# Shaping an antibody Fv against NHR-6

Target, the nematode nuclear hormone receptor NHR-6 (identified by orthology, and possibly a single domain): MFNDRITSGPSGLQSTTASSDPFGEDKLCAVCSDRAVCQHYGARTCEGCKGFFKRTVQKKAQYVCTGNKNCTIDKRFRSRCQYCRFQKCIAVGMVKEGKL

Starting antibody Fv: VH: QVQLLESGGGLVQPGRSLRLSCAASGFTLNDYSMHWVRQPPGKGLEWVSGSAKGGKNSVYADSVKGRFTISRDSAKNSLHLQMNSLRVEDTALYYCAKRSKYIDSSGAVVYPLDIWGQGTMVTVSS VL: AIRMTQSPSSLSASVGDRVTITCRASQSVYDSLNWYQQKPGKAPNLLIYAADNLESGVPSRFSGSGSGTDFTLTISSLQPEDFATYYCQQDLKVPWTFGGGTKVEIK

Structure prediction before any mutation:
């Protein structure tokens, strides 16, 4: 699911979704377990986590966790805690200078 | 122990039919996508067909579309390939294969074809 | 369909040699690239998945690298049991396609 780029209707989703696995075994984002076809910034991530990481680094954003800094990050709840989402991006190896 | 065992190959004339079977053991076949991959003698590998988890969708290579039908028998935990209107170019060793869930070094989920049967030989010749 | 081109089609090398096999995709497959080893009379065995991840039980002399369109399988010190044909395979987009294979012979 592409939070930043989701448009209404199937056509918008199809045009921004990197892949659709016809067998029901989609490759999954390391951060949120949404569908992901490739690496971004050094980790296999969905377009949503790619964009989130890019924006966070570009804007030097700093977030606060209102929980215990261990919030569950999945495609349904990834937007509920930006702090934990970004920490998980770092934990799975995402870096701005994505040369490996 | 996870295993796949193909059967049903043989020698047939062009235009005839064969039905291949793939018996799965050590896992529930309907929990995974299942695939047929063939290899003509002395040549490389060609993906032929796949059946989605639970048999909800079937996909075919263009070379076999309309002639081959992939199916499952959940009671026997088996995969099948009905091959109609066989041609000489369908001559190959036919493998049954399955994807498994893998976690890569970054924690992402991927599904490579990791479990293969031994294959069953289909020869189409007049 | 995404065409996969392997090179060389065959090679001979001595035990202990470093062997490099390349695979080129006709369009980007990102990291959706697997490598298989097939010994004569046997089914293919998975060696490398997602471009550079080593399958369990595969010796550490095997490694994969690359992304996008250009991929490499490397055997750092060739052993007699590595006599086999090696195939790359993209699993990004159906129909999944394999390279033509690279036959490795031991001198």
């Amino acid at each position: 699911m592409f939070n930043d780029r989701i448009t209404s209707g199937p056509s918008g989703l199809q045009s921004t979704t990197a892949s659709s696995d016809p067998f029901g075994e989609d490759k999954l984002c390391a951060v949120c377990s949404d569908r992901a076809v490739c690496q971004h910034y050094g980790a296999r991530t969905c377009e949503g986590c790619k964009g989130f990481f890019k924006r966070t680094v570009q804007k030097k954003a700093q977030y606060v966790c209102t929980g215990n800094k261990n919030c569950t990050i999945d495609k349904r709840f990834r937007s509920r805690c930006q702090y934990c989402r970004f920490q998980k991006c770092i934990a799975v190896g995402m870096v701005k200078e994505g040369k490996l | 122990q996870v295993q796949l065992l193909e059967s049903g190959g043989g020698l047939v004339q062009p235009g005839r039919s064969l039905r291949l079977s793939c018996a799965a053991s050590g896992f529930t076949l309907n929990d995974y996508s299942m695939h047929w991959v063939r290899q003509p003698p002395g040549k490389g590998l060609e993906w032929v067909s796949g059946s989605a988890k639970g048999g909800k969708n079937s996909v075919y290579a263009d070379s076999v579309k309309g002639r081959f039908t992939i199916s499952r028998d959940s009671a026997k935990n088996s995969l099948h390939l009905q091959m109609n209107s066989l041609r000489v170019e369908d001559t190959a060793l036919y493998y049954c294969a399955k994807r498994s869930k893998y976690i890569d070094s970054s924690g992402a989920v991927v599904y490579p074809l990791d479990i293969w049967g031994q294959g069953t030989m289909v020869t189409v010749s007049s | 369909a995404i065409r996969m081109t392997q090179s060389p089609s065959s090679l001979s090398a001595s035990v202990g040699d470093r062997v490099t096999i390349t695979c080129r995709a006709s369009q980007s497959v990102y990291d959706s690239l697997n490598w298989y080893q097939q010994k004569p009379g046997k089914a293919p065995n998975l060696l490398i998945y997602a471009a550079d991840n080593l399958e369990s039980g595969v010796p550490s002399r095997f490694s994969g690298s690359g992304s996008g369109t250009d991929f490499t399988l490397t055997i750092s010190s060739l052993q007699p049991e590595d006599f086999a044909t090696y195939y790359c395979q993209q699993d990004l987009k159906v129909p999944w396609t394999f390279g033509g294979g690279t036959k490795v012979e031991i001198k």

The modelled site consisted mostly of target loops, spanning Ser20 to Ala30, Val37 to Gln39 and Gly42 to Arg44, along with Val92 in a helix. Binder residues are marked HC (heavy chain) or LC (light chain), and unmarked residues belong to the target. Numbering runs sequentially along each chain. All structures and outcomes were computed, and none was tested at the bench.

## 1. HC S33E and HC A108N

With HC S33E in CDR-H1 and HC A108N in CDR-H3, the design scored below the start. Neither antibody could be placed reliably on the target, so contacts offered no explanation.

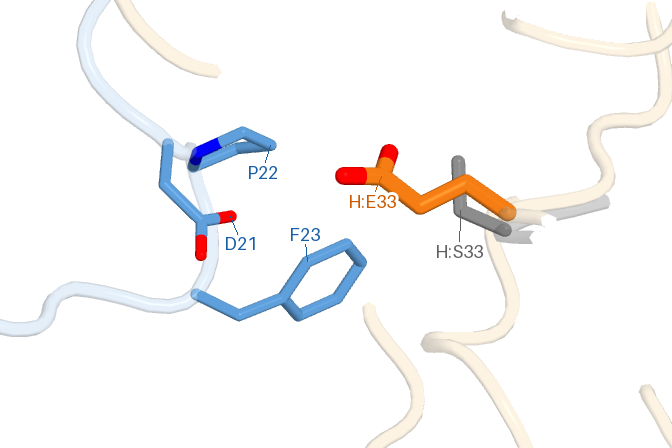
HC S33E near Asp21, Pro22 and Phe23, with the old binder laid onto the new pose, the old side chain gray, the new one orange and target residues blue. Only one of the repeated predictions is pictured each time, with dashes for its possible hydrogen bonds; the description keeps to bonds found in a majority of the models.

## 2. HC S33G

HC S33G was also inferior to the start by the score. Removing the side chain left the binding mode just as uncertain, and the starting Fv remained the working design.

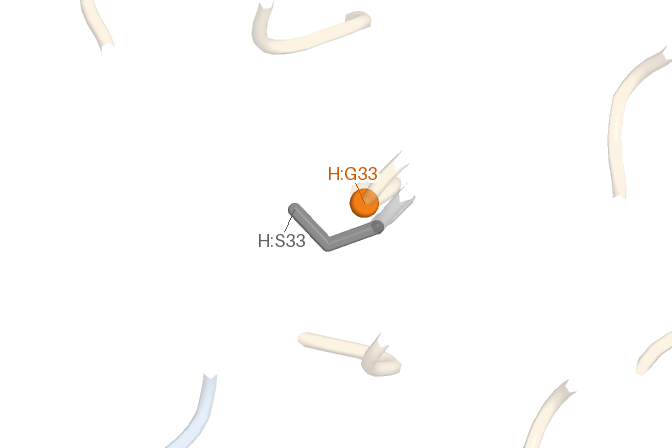
HC S33G, with the old binder laid onto the new pose and no target residue close enough to draw.

## 3. HC P112V

HC P112V, in CDR-H3, was predicted to boost binding greatly and was kept. A well-defined complex emerged, although the valine itself made no lasting contact with the target. Proline restricts the backbone, so replacing it may have let the loop present its other residues better.

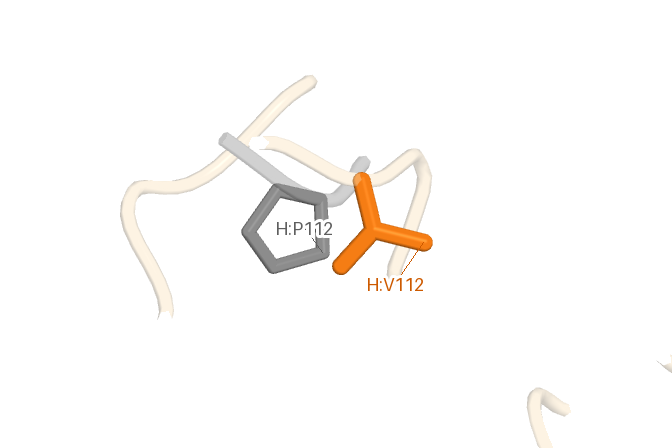
HC P112V, with no target residue in range.

## 4. HC V112A

HC V112A scored below the working design. Neither side chain held a steady target contact, but Arg44 lost its salt bridge with HC Asp104, and its backbone lost a hydrogen bond from HC Ser106. Removing proline was apparently only part of the benefit, and valine's branched bulk may have braced the loop. Valine stayed.

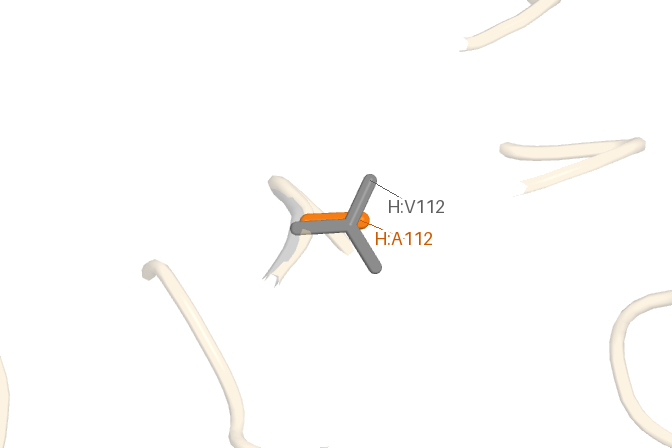
HC V112A, with no target residue near enough to show.

## 5. HC Y111W and LC S32N

The pairing of HC Y111W and LC S32N was superior by the score, and both were carried forward. In CDR-H3, HC Tyr111 had rested against Glu25 and Asp26; tryptophan still lay against Glu25 and hydrogen-bonded to the backbone of both. In CDR-L1, LC Ser32 had hydrogen-bonded only to Lys27, whereas asparagine's amide also reached Arg44 and the Val37 backbone.

Elsewhere, the LC Asp91 backbone gained a hydrogen bond to Lys27, and HC Asp104 lost its bridge to Arg44. Richer hydrogen bonding plausibly helped, but neither change could be credited alone.

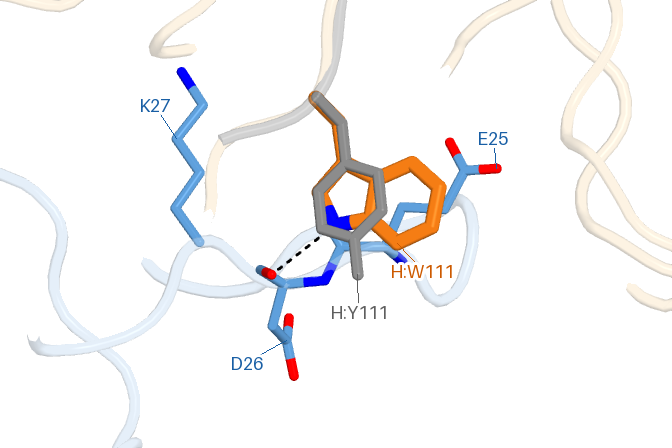
HC Y111W beside Glu25, Asp26 and Lys27.

## 6. HC S51L

HC S51L, in CDR-H2, scored about level with the working design and was not adopted. Leucine, like serine, only grazed Phe23, so its added hydrophobic surface seemed to go unused. The backbone bond from LC Asp91 to Lys27 disappeared at no evident cost.

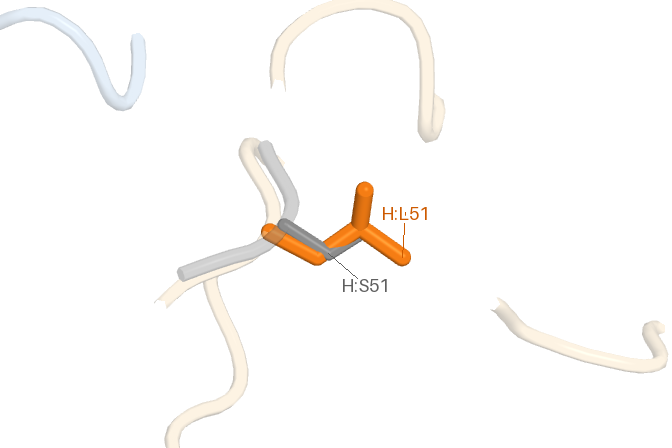
HC S51L, with no target residue within drawing distance.

## 7. HC R99D

HC R99D, in CDR-H3, was predicted to diminish binding sharply. Arginine had lain against Glu25 and formed salt bridges with it and Asp21, despite the like charge of nearby Lys27. With aspartate, the complex became uncertain, probably because attraction to two acidic residues had turned into repulsion. Arginine was retained.

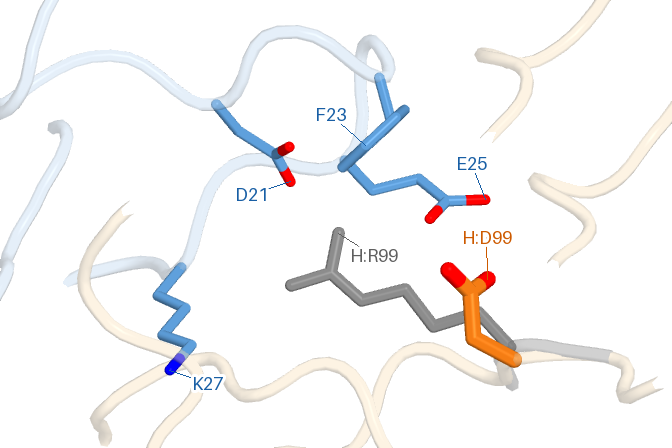
HC R99D laid onto the earlier pose, near Asp21, Phe23, Glu25 and Lys27.

## 8. LC N32Q

The design carrying LC N32Q scored far below the working design. Glutamine touched Lys27 and kept that hydrogen bond, but lost those to Arg44 and the Val37 backbone. One extra methylene seemed to put the amide out of position, and the return of the bridge between HC Asp104 and Arg44 did not compensate.

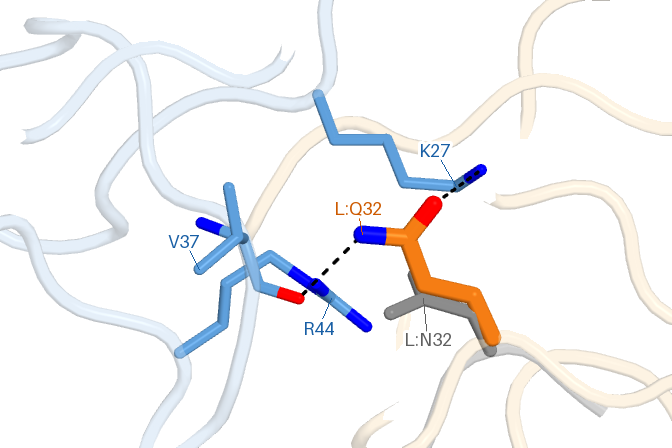
LC N32Q with Lys27, Val37 and Arg44.

## 9. LC N32E

By the score, LC N32E was far inferior, so asparagine stayed. Glutamate formed salt bridges with both Lys27 and Arg44 but missed the Val37 backbone. HC Lys53 also left Glu25, and the LC Asp91 backbone bond to Lys27 was lost. Both longer side chains had given up Val37, suggesting that exact fit mattered more here than complementary charge.

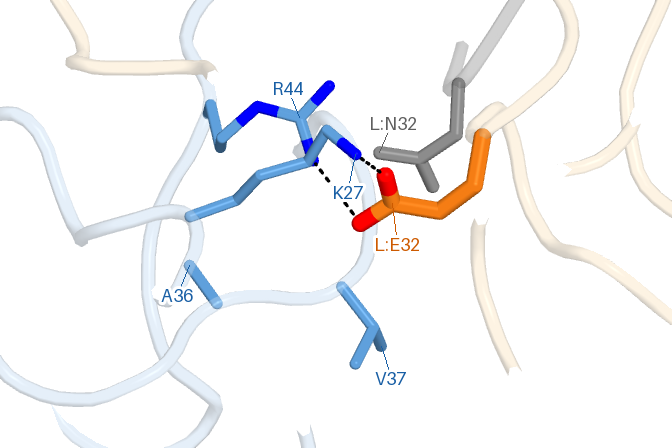
LC N32E among Lys27, Ala36, Val37 and Arg44.

## 10. HC S106I

HC S106I, in CDR-H3, scored far below the working design and was discarded. Serine had sat against Ala43, while isoleucine reached Ala30 and Val92 as well. These added contacts did not explain the drop, though the loop may have needed a small or polar residue here.

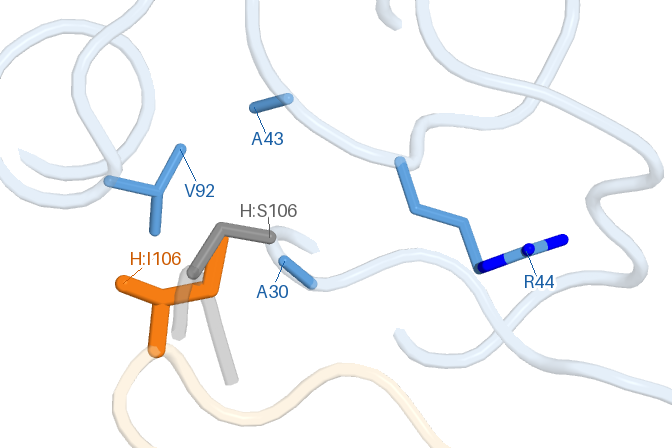
HC S106I near Ala30, Ala43, Arg44 and Val92.

## 11. HC G50Y and HC G107A

Together, HC G50Y and HC G107A were predicted to diminish binding greatly, and neither was kept. HC Gly50 in CDR-H2 had brushed Phe23, and HC Gly107 in CDR-H3 had brushed Ala30. After the changes, no dependable binding mode remained. Crowding or lost backbone freedom could have been responsible, at either position or both.

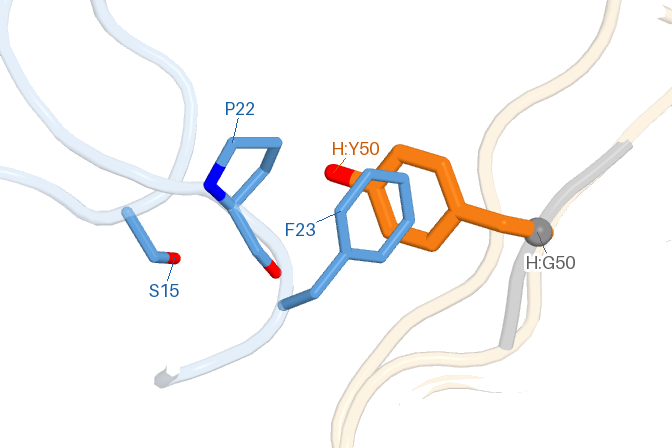
HC G50Y laid onto the earlier pose, near Ser15, Pro22 and Phe23.

## 12. LC A50D

LC A50D, in CDR-L2, scored above the working design and became part of it. Alanine had scarcely reached Arg44, whereas aspartate formed a salt bridge with it. LC Asp31 gave up its own bridge to Arg44 and hydrogen-bonded to the Gln39 backbone, while the LC Asp91 backbone bond to Lys27 was lost. The gain plausibly came from giving Arg44 a new acidic partner and freeing the old one for another contact.

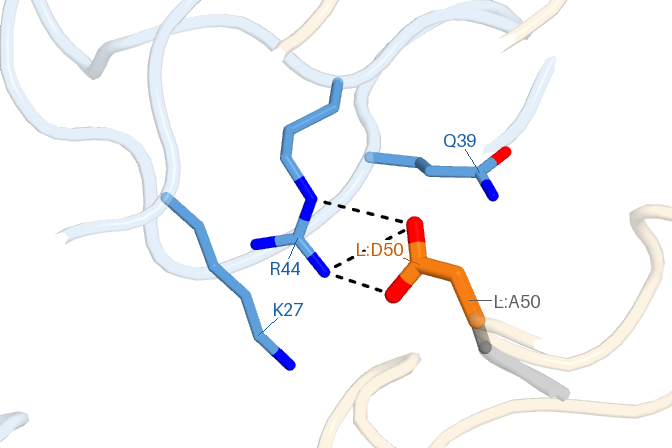
LC A50D with Lys27, Gln39 and Arg44.

## 13. HC G54R

HC G54R left predicted binding essentially unchanged and was set aside. Neither residue at this CDR-H2 position engaged the target consistently, so the new charge apparently found no partner.

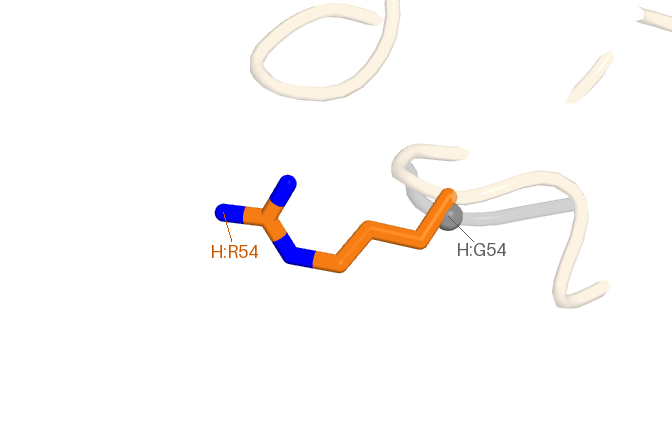
HC G54R, with no target residue close enough to appear.

## 14. HC A108F

HC A108F was far inferior by the score. Alanine had nestled against Ala30 and Arg44, but with phenylalanine in this part of CDR-H3 the antibody could no longer be placed with confidence. The ring was probably too large for the space, and alanine stayed.

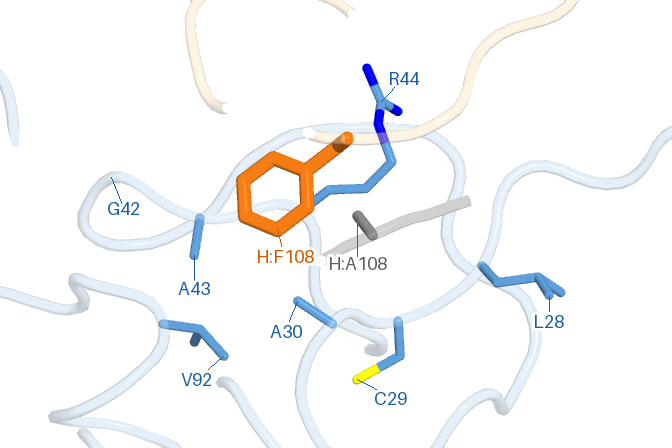
HC A108F near Leu28, Ala30, Ala43, Arg44 and Val92.

## 15. HC D114S

HC D114S, in CDR-H3, scored roughly even with the working design and was not taken up. Neither residue held a steady target contact, though other contacts shifted. HC Lys53 gained a backbone-to-backbone bond with Phe23, LC Asp50 bridged to Lys27, and HC Arg99 no longer sat near that lysine. Meanwhile, HC Val59 left Pro22 and HC Trp111 lost its bond to the Glu25 backbone. These effects may have cancelled.

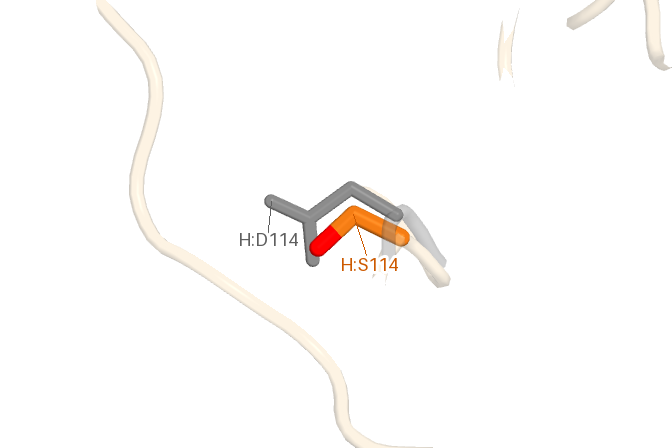
HC D114S, with no target residue in drawing range.

## The final design and what the target wants

The best design combined HC Y111W, HC P112V, LC S32N and LC A50D. It scored far above the start and had a confidently predicted interface.

Final sequence: VH: QVQLLESGGGLVQPGRSLRLSCAASGFTLNDYSMHWVRQPPGKGLEWVSGSAKGGKNSVYADSVKGRFTISRDSAKNSLHLQMNSLRVEDTALYYCAKRSKYIDSSGAVVWVLDIWGQGTMVTVSS VL: AIRMTQSPSSLSASVGDRVTITCRASQSVYDNLNWYQQKPGKAPNLLIYDADNLESGVPSRFSGSGSGTDFTLTISSLQPEDFATYYCQQDLKVPWTFGGGTKVEIK

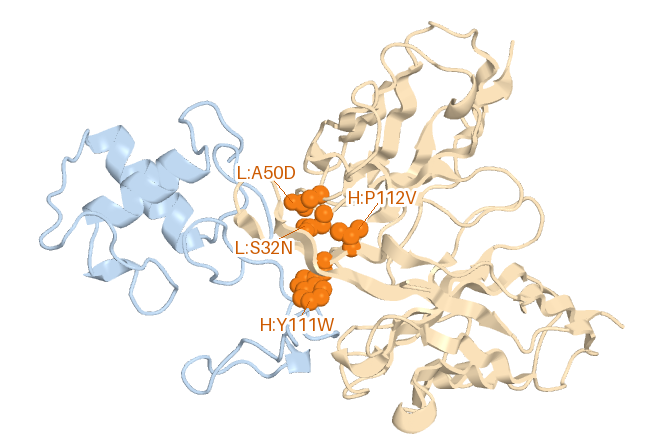
The final complex, with the target pale blue, the binder pale orange and the changed side chains as orange spheres.

On the target's Asp21 to Asp26 stretch, the predictions favored a largely hydrophobic cradle for Phe23, built from HC Ser33, HC His35, HC Ala52, HC Val59, LC Val94 and LC Trp96. They also favored a positive HC Arg99 for Asp21 and Glu25, with hydrogen bonds from HC Ser33 to Glu25 and from HC Trp111 to the nearby backbone.

Around Lys27 and Arg44, the preferred arrangement was a short amide at LC Asn32, with the acids LC Asp91 and LC Asp50 supplying salt bridges. CDR-H3 did best with small residues at HC Ser106 and HC Ala108, and with HC Val112 as a likely indirect support. In that loop, HC Val109 paired with the Leu28 backbone and HC Val110 lay against Lys27 and Arg44.

The predictions argued against reversing the charge at HC 99, lengthening LC 32 beyond asparagine, adding bulk at HC 106 or HC 108, placing proline or alanine at HC 112, and enlarging HC Gly50 and HC Gly107 together.